# Designing a minibinder against a bacterial lipid kinase

The target was a bacterial lipid kinase of the diacylglycerol kinase family. Its binding site comprised mostly nonpolar helix faces and an aromatic loop, with basic side chains along one edge.

Target sequence: MNASLIVNPAAGNKAYRSIYHIETLIRKKASLTTFITQKKGDAFQFAKDLSGSDLIIVAGGDGTFNEVINGLHSSSGGSRHDVPLAFIPLGTTNVLAKELRIPERVDKAVELALTGTPRKISLGRINGWCFASMAGIGFDAETVLRVKNNLVKKISGKAAHVTAGLRVLSSYDPPLIRIKSSEKEFSGYTVVIGNNSNYGGYFSVTPDASITEPLLDVCVYSGRTRKDLLRFILGVIRERHLHFSDVVYFKTTALDVSSSGTVHVQVDGDYLGTLPVKVDVVKDAVNLIWPSDNHYPVL

Starting binder, 76 residues: MDDKITVKELKETKEILKRKFKENGLDPEELDEKIDAVLEQFKGKSDDEEVSDDEIEAFAIYVVGFFVNAIRKNSR

Structure prediction before any mutation:
Amino acid sequence: MNASLIVNPAAGNKAYRSIYHIETLIRKKASLTTFITQKKGDAFQFAKDLSGSDLIIVAGGDGTFNEVINGLHSSSGGSRHDVPLAFIPLGTTNVLAKELRIPERVDKAVELALTGTPRKISLGRINGWCFASMAGIGFDAETVLRVKNNLVKKISGKAAHVTAGLRVLSSYDPPLIRIKSSEKEFSGYTVVIGNNSNYGGYFSVTPDASITEPLLDVCVYSGRTRKDLLRFILGVIRERHLHFSDVVYFKTTALDVSSSGTVHVQVDGDYLGTLPVKVDVVKDAVNLIWPSDNHYPVL
Amino acid sequence: MDDKITVKELKETKEILKRKFKENGLDPEELDEKIDAVLEQFKGKSDDEEVSDDEIEAFAIYVVGFFVNAIRKNSR
């Protein structure tokens, strides 16, 4: 069996020694070729250019995983997405691994990669970029962008939380977002498009979404004011937002999202850009090794 | 039903956030202290009493601010 390992050594706080340990474990059962990333985009390019692998193993954070799945779908000589894909989470938060219930212990993740049964999963695709968990449009993406742009200055202390909250809310002046799906149109000020039911391990904005179904779940919030946004956020935390009269929730295979104003988009926690976007589902997009619904990792 | 929130529901929201943060390896004690300070504003209100829009906004500013700060600390 020929395994290809794509690894980001800069993922999280893990030392260079983790790569050697991972390689040692894999080589017990497979012939191994290792591709080490040095910059953003390397994992995408490695995955795009892969050939002759029986197993592809991604070791890194959520961003590294996303680059690999997009590289596999950009392959010029045919589809590499049928090759079994495994994930070894090395990031600090490992949000996607938690959503997929992939073990965070390296030895357990490698064991799953080498012995697990691959299953087809669906992906979302937004302006040609595949995503595994969700896309956020409006407030959610605005927050991601502000965190990215403010990395130069970190604020700590008791006032930092209030100041950060006030900054995000004081600039809240959303343009109207238009959503077109099939023959139907919707309007709102916050849109979440889910491929999986749980975003970030924190909340469930699209609770009916399933990564094994070739459907996207769309949550549209039409409340316009800061107070409306705050009520929606509290509703999501309490898992009551789908009961609100100003929330629309539906499943679809494709949608177009636009606005006359500037509206930001984030995908799986990374800033993507602005509207307009075209979104669709990619059925059977990846042959992923992950635990079944009836399987859980040993604690 | 019309998006009104009671004192009970804010207390429940605090407990949900505390649990979620603990499950994700974040420190819930900092959240607990600051949310309790906001909830003290509801002194003398029953659990079924509706909170005002200003009280909802005060509570939510802390929630949003805590998320933003937590994202900054866990970046990378």
């Amino acid at each position: 069996m020929n395994a290809s390992l794509i690894v980001n050594p800069a993922a999280g706080n893990k030392a260079y020694r983790s790569i050697y340990h991972i390689e040692t474990l894999i080589r017990k059962k497979a012939s191994l070729t290792t591709f080490i990333t040095q910059k953003k985009g390397d994992a995408f390019q490695f995955a795009k250019d892969l050939s002759g692998s029986d197993l592809i193993i991604v070791a890194g954070g959520d961003g590294t995983f996303n680059e690999v799945i997009n590289g596999l779908h950009s392959s010029s000589g045919g589809s590499r997405h049928d090759v079994p894909l495994a994930f070894i989470p090395l990031g600090t938060t490992n949000v996607l691994a938690k959503e997929l219930r992939i073990p965070e212990r390296v030895d357990k993740a490698v064991e799953l990669a080498l012995t697990g049964t691959p299953r087809k999963i669906s992906l979302g695709r937004i302006n040609g970029w595949c995503f595994a968990s969700m896309a956020g449009i409006g407030f959610d993406a605005e927050t991601v962008l502000r965190v990215k742009n403010n990395l130069v200055k970190k604020i700590s202390g008791k006032a930092a939380h209030v100041t950060a909250g006030l900054r995000v809310l004081s600039s809240y002046d959303p343009p109207l977002i238009r959503i077109k799906s099939s023959e139907k149109e919707f309007s709102g000020y916050t849109v979440v498009i889910g491929n999986n039911s749980n975003y970030g391990g924190y909340f469930s904005v699209t609770p009916d979404a399933s990564i094994t179904e070739p459907l996207l779940d769309v949550c549209v919030y039409s409340g316009r004011t800061r107070k409306d946004l705050l009520r929606f956020i509290l509703g999501v935390i309490r898992e009551r937002h789908l009961h609100f009269s100003d929330v629309v929730y539906f499943k679809t295979t494709a949608l177009d999202v636009s606005s006359s104003g500037t509206v930001h988009v984030q995908v799986d926690g990374d800033y993507l850009g602005t509207l307009p976007v075209k979104v669709d589902v990619v059925k059977d997009a990846v042959n992923l090794i992950w635990p079944s619904d009836n399987h859980y990792p040993v604690l | 039903m019309d998006d009104k929130i009671t004192v009970k529901e804010l207390k429940e929201t605090k407990e949900i956030l505390k649990r979620k943060f603990k499950e994700n390896g974040l420190d819930p004690e900092e959240l607990d202290e600051k949310i309790d300070a906001v909830l003290e504003q509801f002194k003398g209100k029953s659990d079924d009493e509706e909170v005002s829009d200003d009280e909802i906004e005060a509570f939510a500013i802390y929630v949003v601010g805590f998320f933003v700060n937590a994202i900054r600390k866990n970046s990378r």

All structures and effects described here came from computation, and none was measured experimentally. Each variant was built from the incumbent, the best design up to that point, and compared with it.

## The binder's third helix and the basic edge

The first variant combined Ile5→Ala, Glu57→Phe and Val68→Ile, and was predicted to diminish binding severely. In the starting binder, Ile5 lay against target Leu234, Glu57 formed a salt bridge with Arg226, and Val68 touched Ala164 and Val168. The variant could not be placed reliably on the target, so its contacts offered no explanation, and the starting design stayed.

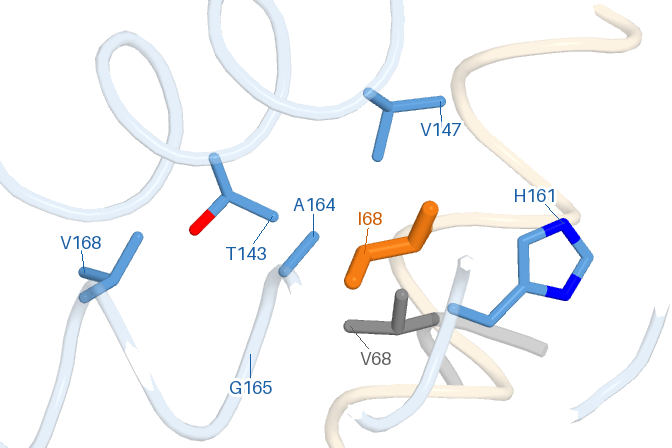
Val68→Ile near target Ala164 and Val168, with the old side chain in gray, the new one in orange and target residues in blue. These views use one predicted model apiece and draw its polar contacts as dashes; the text goes by what most predictions agree on, which may be fewer bonds.

Val68→Ile alone left computed binding about level and was not kept. Isoleucine retained target Ala164 and Val168, and its extra carbon also reached Thr143 and Val152. This patch apparently accepted either branched side chain, which cast suspicion for the previous result on the other substitutions or the combination.

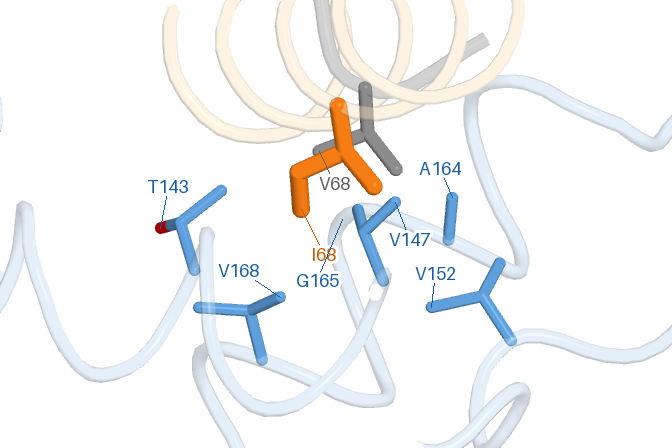
Val68→Ile among target Thr143, Val152, Ala164 and Val168.

Glu9→Thr, Ala60→Gly and Arg72→Phe together were predicted to boost binding. Thr9 still touched target Arg238, without the glutamate's salt bridge. Gly60 only grazed Leu169 and Leu230, whereas alanine had rested on Leu230. Phe72 took over the arginine's contact with Val147, a more natural partner for a nonpolar ring. Binder Phe67 also gained target Ile233. Closer nonpolar packing may have helped, but no substitution could be credited individually. All three entered the new incumbent.

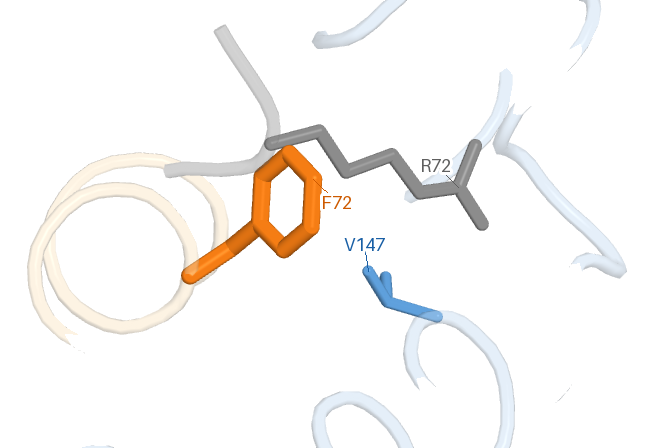
Arg72→Phe beside target Val147, with the old binder superimposed on the new pose.

With Glu57→Leu, Ile61→Phe and Ala70→Leu, the predicted effect was neutral. Leu57 gave up the salt bridge to target Arg226 and found no lasting partner. Phe61 kept the isoleucine's contacts with Leu166 and Leu169 but lost Val162, while Leu70 added Phe203 to the alanine's contact with Tyr202. Gains and losses may have cancelled, and the incumbent was unchanged.

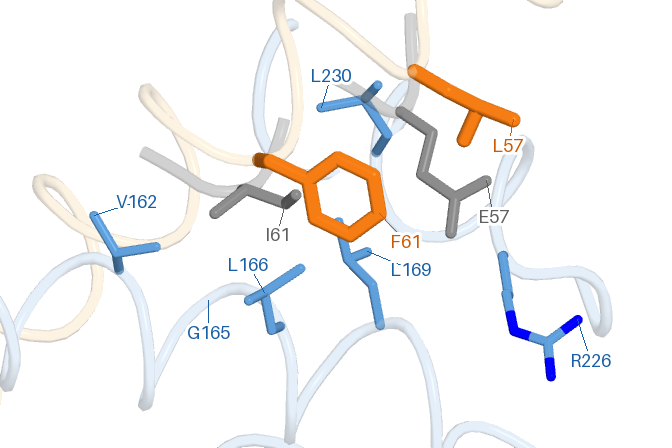
Ile61→Phe and Glu57→Leu with target Val162, Leu166, Leu169 and Arg226.

Ser75→Arg made no appreciable difference to predicted binding and was dropped. The serine, in the binder's C-terminal tail, had no regular partner, whereas arginine reached target Gly269. Meanwhile, binder Asn69 lost its hydrogen bond to His161. Touching the rim with a long, flexible side chain evidently brought no net benefit.

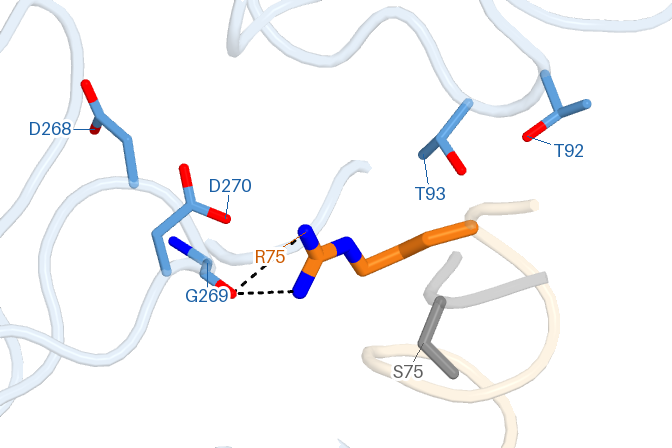
Ser75→Arg near target Asp268, Gly269 and Asp270, with the old binder overlaid on the new pose.

The variant carrying Leu10→Gln, Leu26→Val and Glu57→Phe was a poorer predicted binder. Gln10 lost the leucine's faint contact with target Leu234, and the shorter Val26 only brushed Tyr202, against which leucine had packed. Phe57 exchanged the Arg226 salt bridge for contacts with Leu166 and Leu169. Reduced cover over Tyr202 was one possible cause, but the substitutions were not separated, and none was retained.

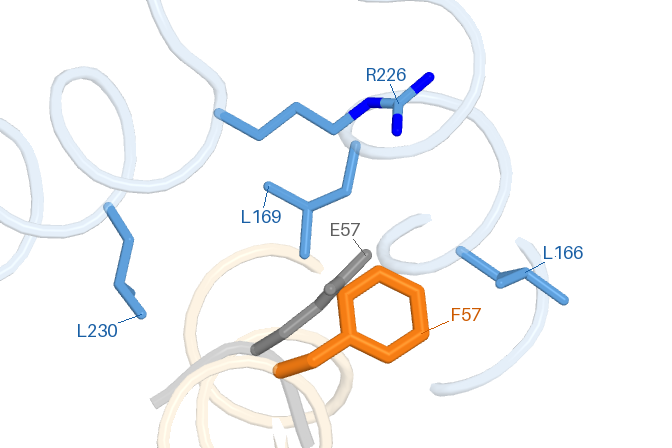
Glu57→Phe with target Leu166, Leu169, Arg226 and Leu230.

Glu57→Leu by itself left computed binding essentially unchanged. The salt bridge to target Arg226 disappeared, and leucine made no consistent contact in its place. The ion pair therefore seemed dispensable, as is common where charges remain exposed to water. The incumbent kept its glutamate.

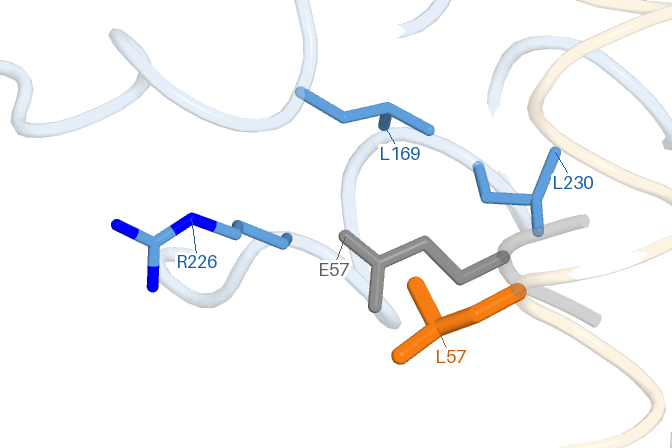
Binder Glu57→Leu near target Leu169, Arg226 and Leu230.

## The aromatic loop and target His161

Ala70→Leu was predicted to stabilize the complex, and this variant became the incumbent. Alanine in the third helix had touched only target Tyr202, while leucine spanned Tyr202 and Phe203. Neighboring binder Ile71 also gained Gly200 and Phe203, although the Glu57 salt bridge and some packing on Leu234 were lost. The larger aliphatic group probably covered the aromatic rings more completely. Since Glu57→Leu was neutral alone, Ile61→Phe may have masked this benefit in the earlier combination.

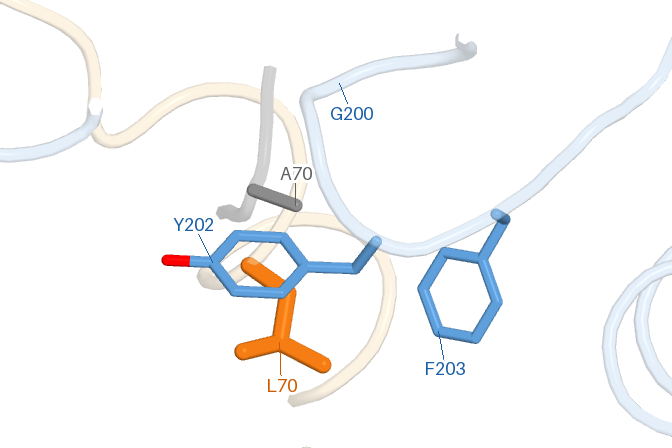
Ala70→Leu against target Gly200, Tyr202 and Phe203.

Computed binding went down sharply with Leu17→Glu, which was rejected. The leucine, on the binder's first helix, had packed against target Phe203 and Ile237, but glutamate kept only Ile237. The likely cost was twofold: Phe203 lost a nonpolar partner, and a carboxylate entered surroundings that could not replace its hydrogen bonds to water. The return of the salt bridge from binder Glu57 to Arg226 did not compensate.

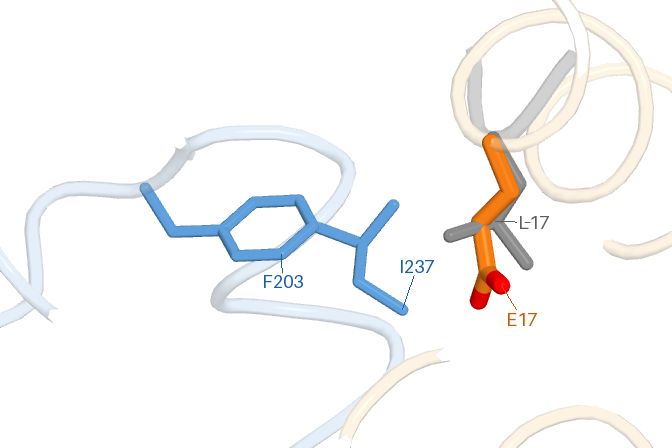
Leu17→Glu beside target Phe203 and Ile237.

For Phe66→Leu, the predicted effect was positive. In the incumbent, this third-helix phenylalanine had no persistent target contact, whereas leucine settled against His161. Elsewhere, binder Leu26 and Phe59 regained target Tyr202 and Leu234, respectively, and Phe72 traded Thr143 for Gln266. The smaller side chain may have let the helix seat more comfortably. Leu66 was carried forward in the new incumbent.

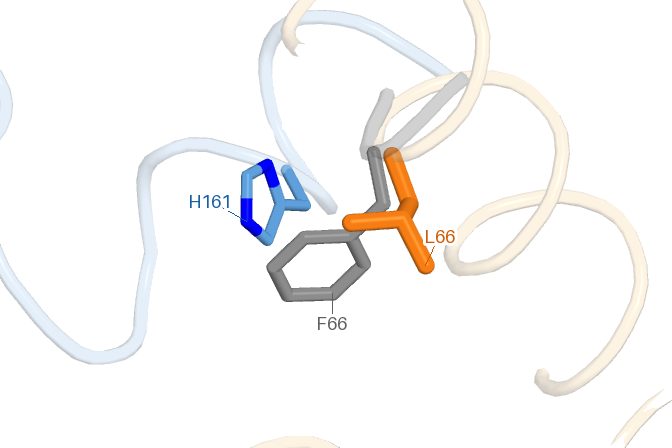
Phe66→Leu next to target His161.

## The central face and the ends of the third helix

Ile61→Met was predicted to destabilize the complex greatly and was discarded. Isoleucine had fitted against target Val162, Gly165 and Leu166, while methionine lay on Leu166 and Leu169 instead. Binder Ile5 and Thr9 also lost Leu230 and Leu234, respectively. Glycine leaves a shallow hollow on a helix face, which a compact, branched side chain may have filled better than a flexible one. Phenylalanine at this position had likewise lost Val162.

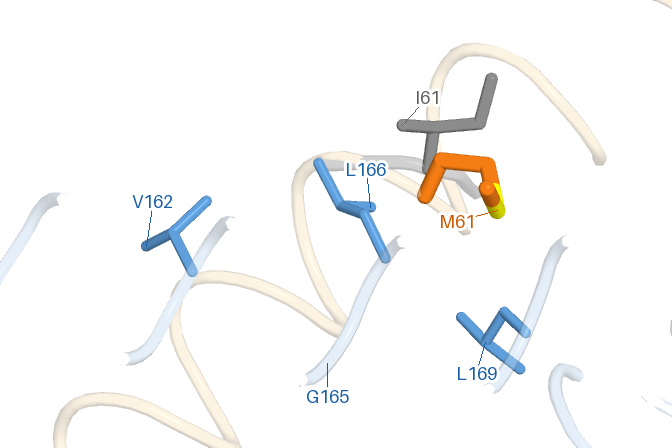
Ile61→Met along target Val162, Gly165, Leu166 and Leu169.

Ile71→Phe gave a much poorer predicted binder, so isoleucine stayed. It had nestled against target Tyr199, Gly200 and Phe203, whereas phenylalanine kept Tyr199 and Gly200 but missed Phe203. Binder Val64 exchanged Ile233 for Phe139, and the Ile5 and Thr9 contacts with Leu230 and Leu234 again disappeared. The rigid ring was probably too bulky for this corner and disturbed packing farther along the interface.

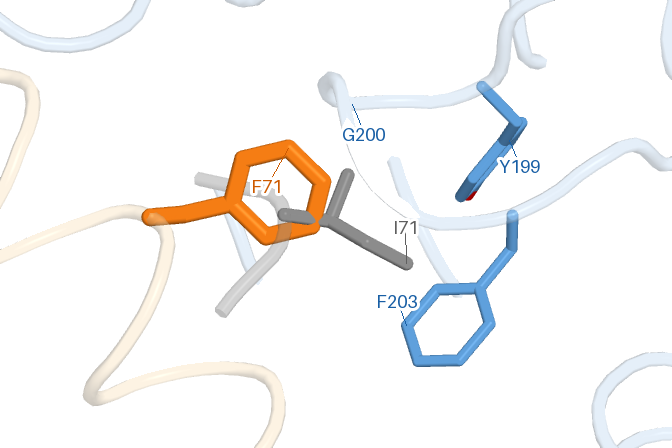
Ile71→Phe at target Tyr199, Gly200 and Phe203.

Glu57→Ile had no clear effect on predicted binding and was not adopted. By this stage the glutamate had no stable contact with the target, and isoleucine made none either. As with leucine earlier, exchanging the charge for an aliphatic group seemed to matter little here.

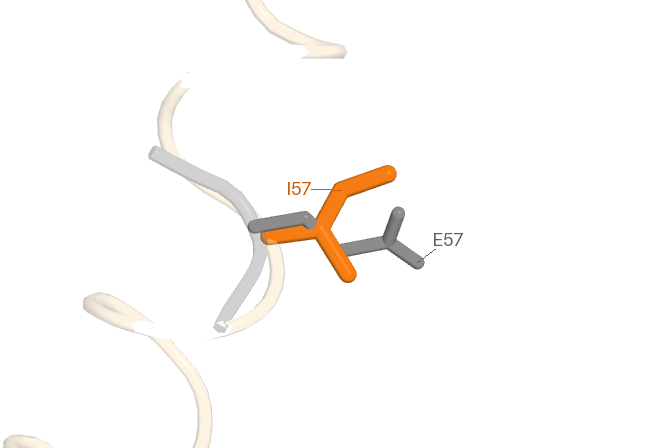
Glu57→Ile, with no target residue close enough to be drawn.

The predicted effect of Val64→Asn was strongly negative, and the incumbent stood. Valine sat in the middle of the interface, touching target Gly165, Val168, Leu169 and Ile233 and so bridging two helices. Asparagine retained only Leu169. Although similar in size, its amide needs hydrogen-bond partners, which this greasy pocket presumably could not supply.

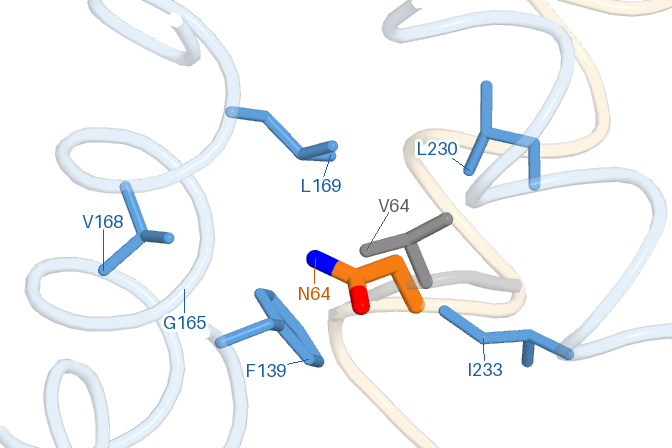
Val64→Asn among target Gly165, Val168, Leu169 and Ile233.

Combining Asp3→Asn, Asn69→Ile and Ile71→Phe was predicted to diminish binding by a wide margin. Asn3 lost the aspartate's salt bridge with target Arg231, though it also removed a negative charge near Asp246. Ile69 touched Val162 but could not reproduce the asparagine's hydrogen bonds to His161 and the Ala160 backbone. Phe71 held only Gly200, losing Tyr199 and Phe203, and the binder shifted on the target. Because Ile71→Phe alone had already caused a large predicted loss, the cost of the other substitutions remained unknown. None was kept.

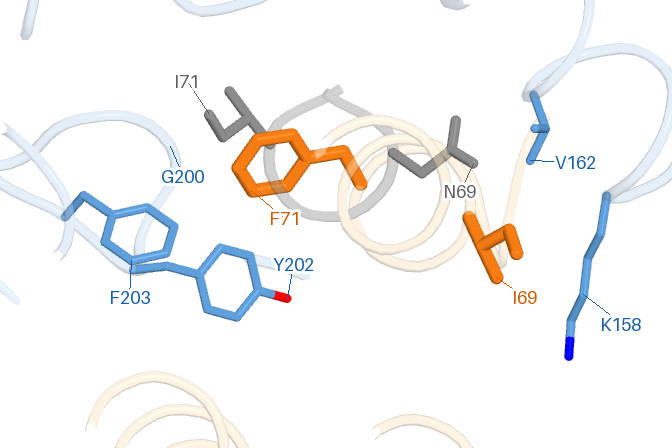
Ile71→Phe and Asn69→Ile near target Val162, Gly200, Tyr202 and Phe203, with the old binder superimposed on the new pose.

Computed binding stayed about the same with Arg76→Lys, which was not taken up. The terminal arginine had only skimmed target Asp62 and Gly63, and lysine kept the charge without a regular contact. The tip of the tail apparently contributed little.

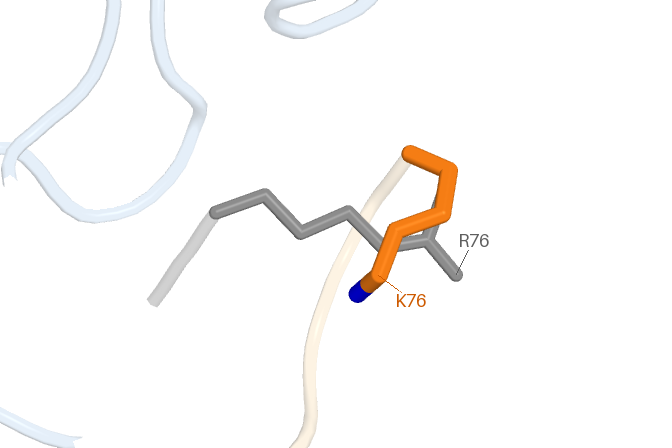
Arg76→Lys with the old binder overlaid on the new pose and no target residue near enough to show.

## The complete interface

The best design overall was the incumbent established by Phe66→Leu, which also carried Glu9→Thr, Ala60→Gly, Ala70→Leu and Arg72→Phe. It was a far better predicted binder than the starting design, and its interface was modelled with confidence.

Final binder: MDDKITVKTLKETKEILKRKFKENGLDPEELDEKIDAVLEQFKGKSDDEEVSDDEIEAFGIYVVGLFVNLIFKNSR

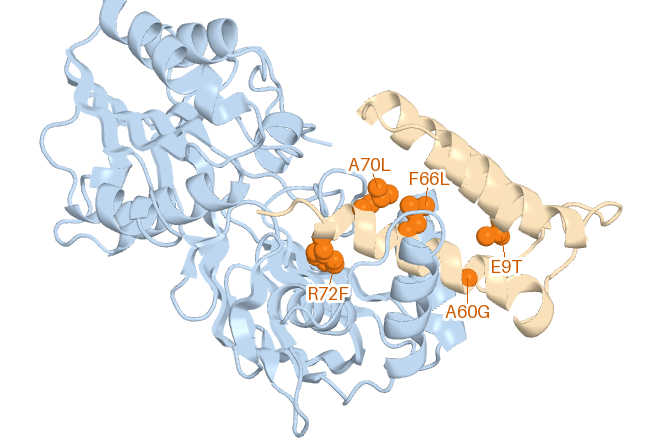
The whole final complex, with the target in pale blue, the binder in pale orange and side chains that differ from the start as orange spheres.

## What the predictions favor at this site

The predictions favored closely fitted aliphatic side chains at the center. Binder Ile61 suited target Val162, Gly165 and Leu166, and Val64 suited the pocket between Val168, Leu169 and Ile233, while position 68 accepted valine or isoleucine. Around the target loop from Tyr199 to Phe203, the preferred binder residues were Leu17, Leu70 and Ile71. Beside target His161, leucine was favored over phenylalanine at binder position 66.

In the final model, binder Phe67 linked the aromatic loop to target Ile233 and Ile237, Asn69 hydrogen-bonded to His161, and Phe72 lay on Asp140, Val144 and Gln266, but none was tested alone. The same was true of the salt bridges from binder Asp3, Glu12 and Asp53 to target Arg231, Arg238 and Lys227. Binder positions 57, 75 and 76 tolerated the single substitutions tried, without predicted gain.

The predictions argued against charge at binder position 17, a polar amide at 64, methionine at 61 and phenylalanine at 71. Nonpolar character alone was not enough for computed binding, since size and shape also had to match the local surface.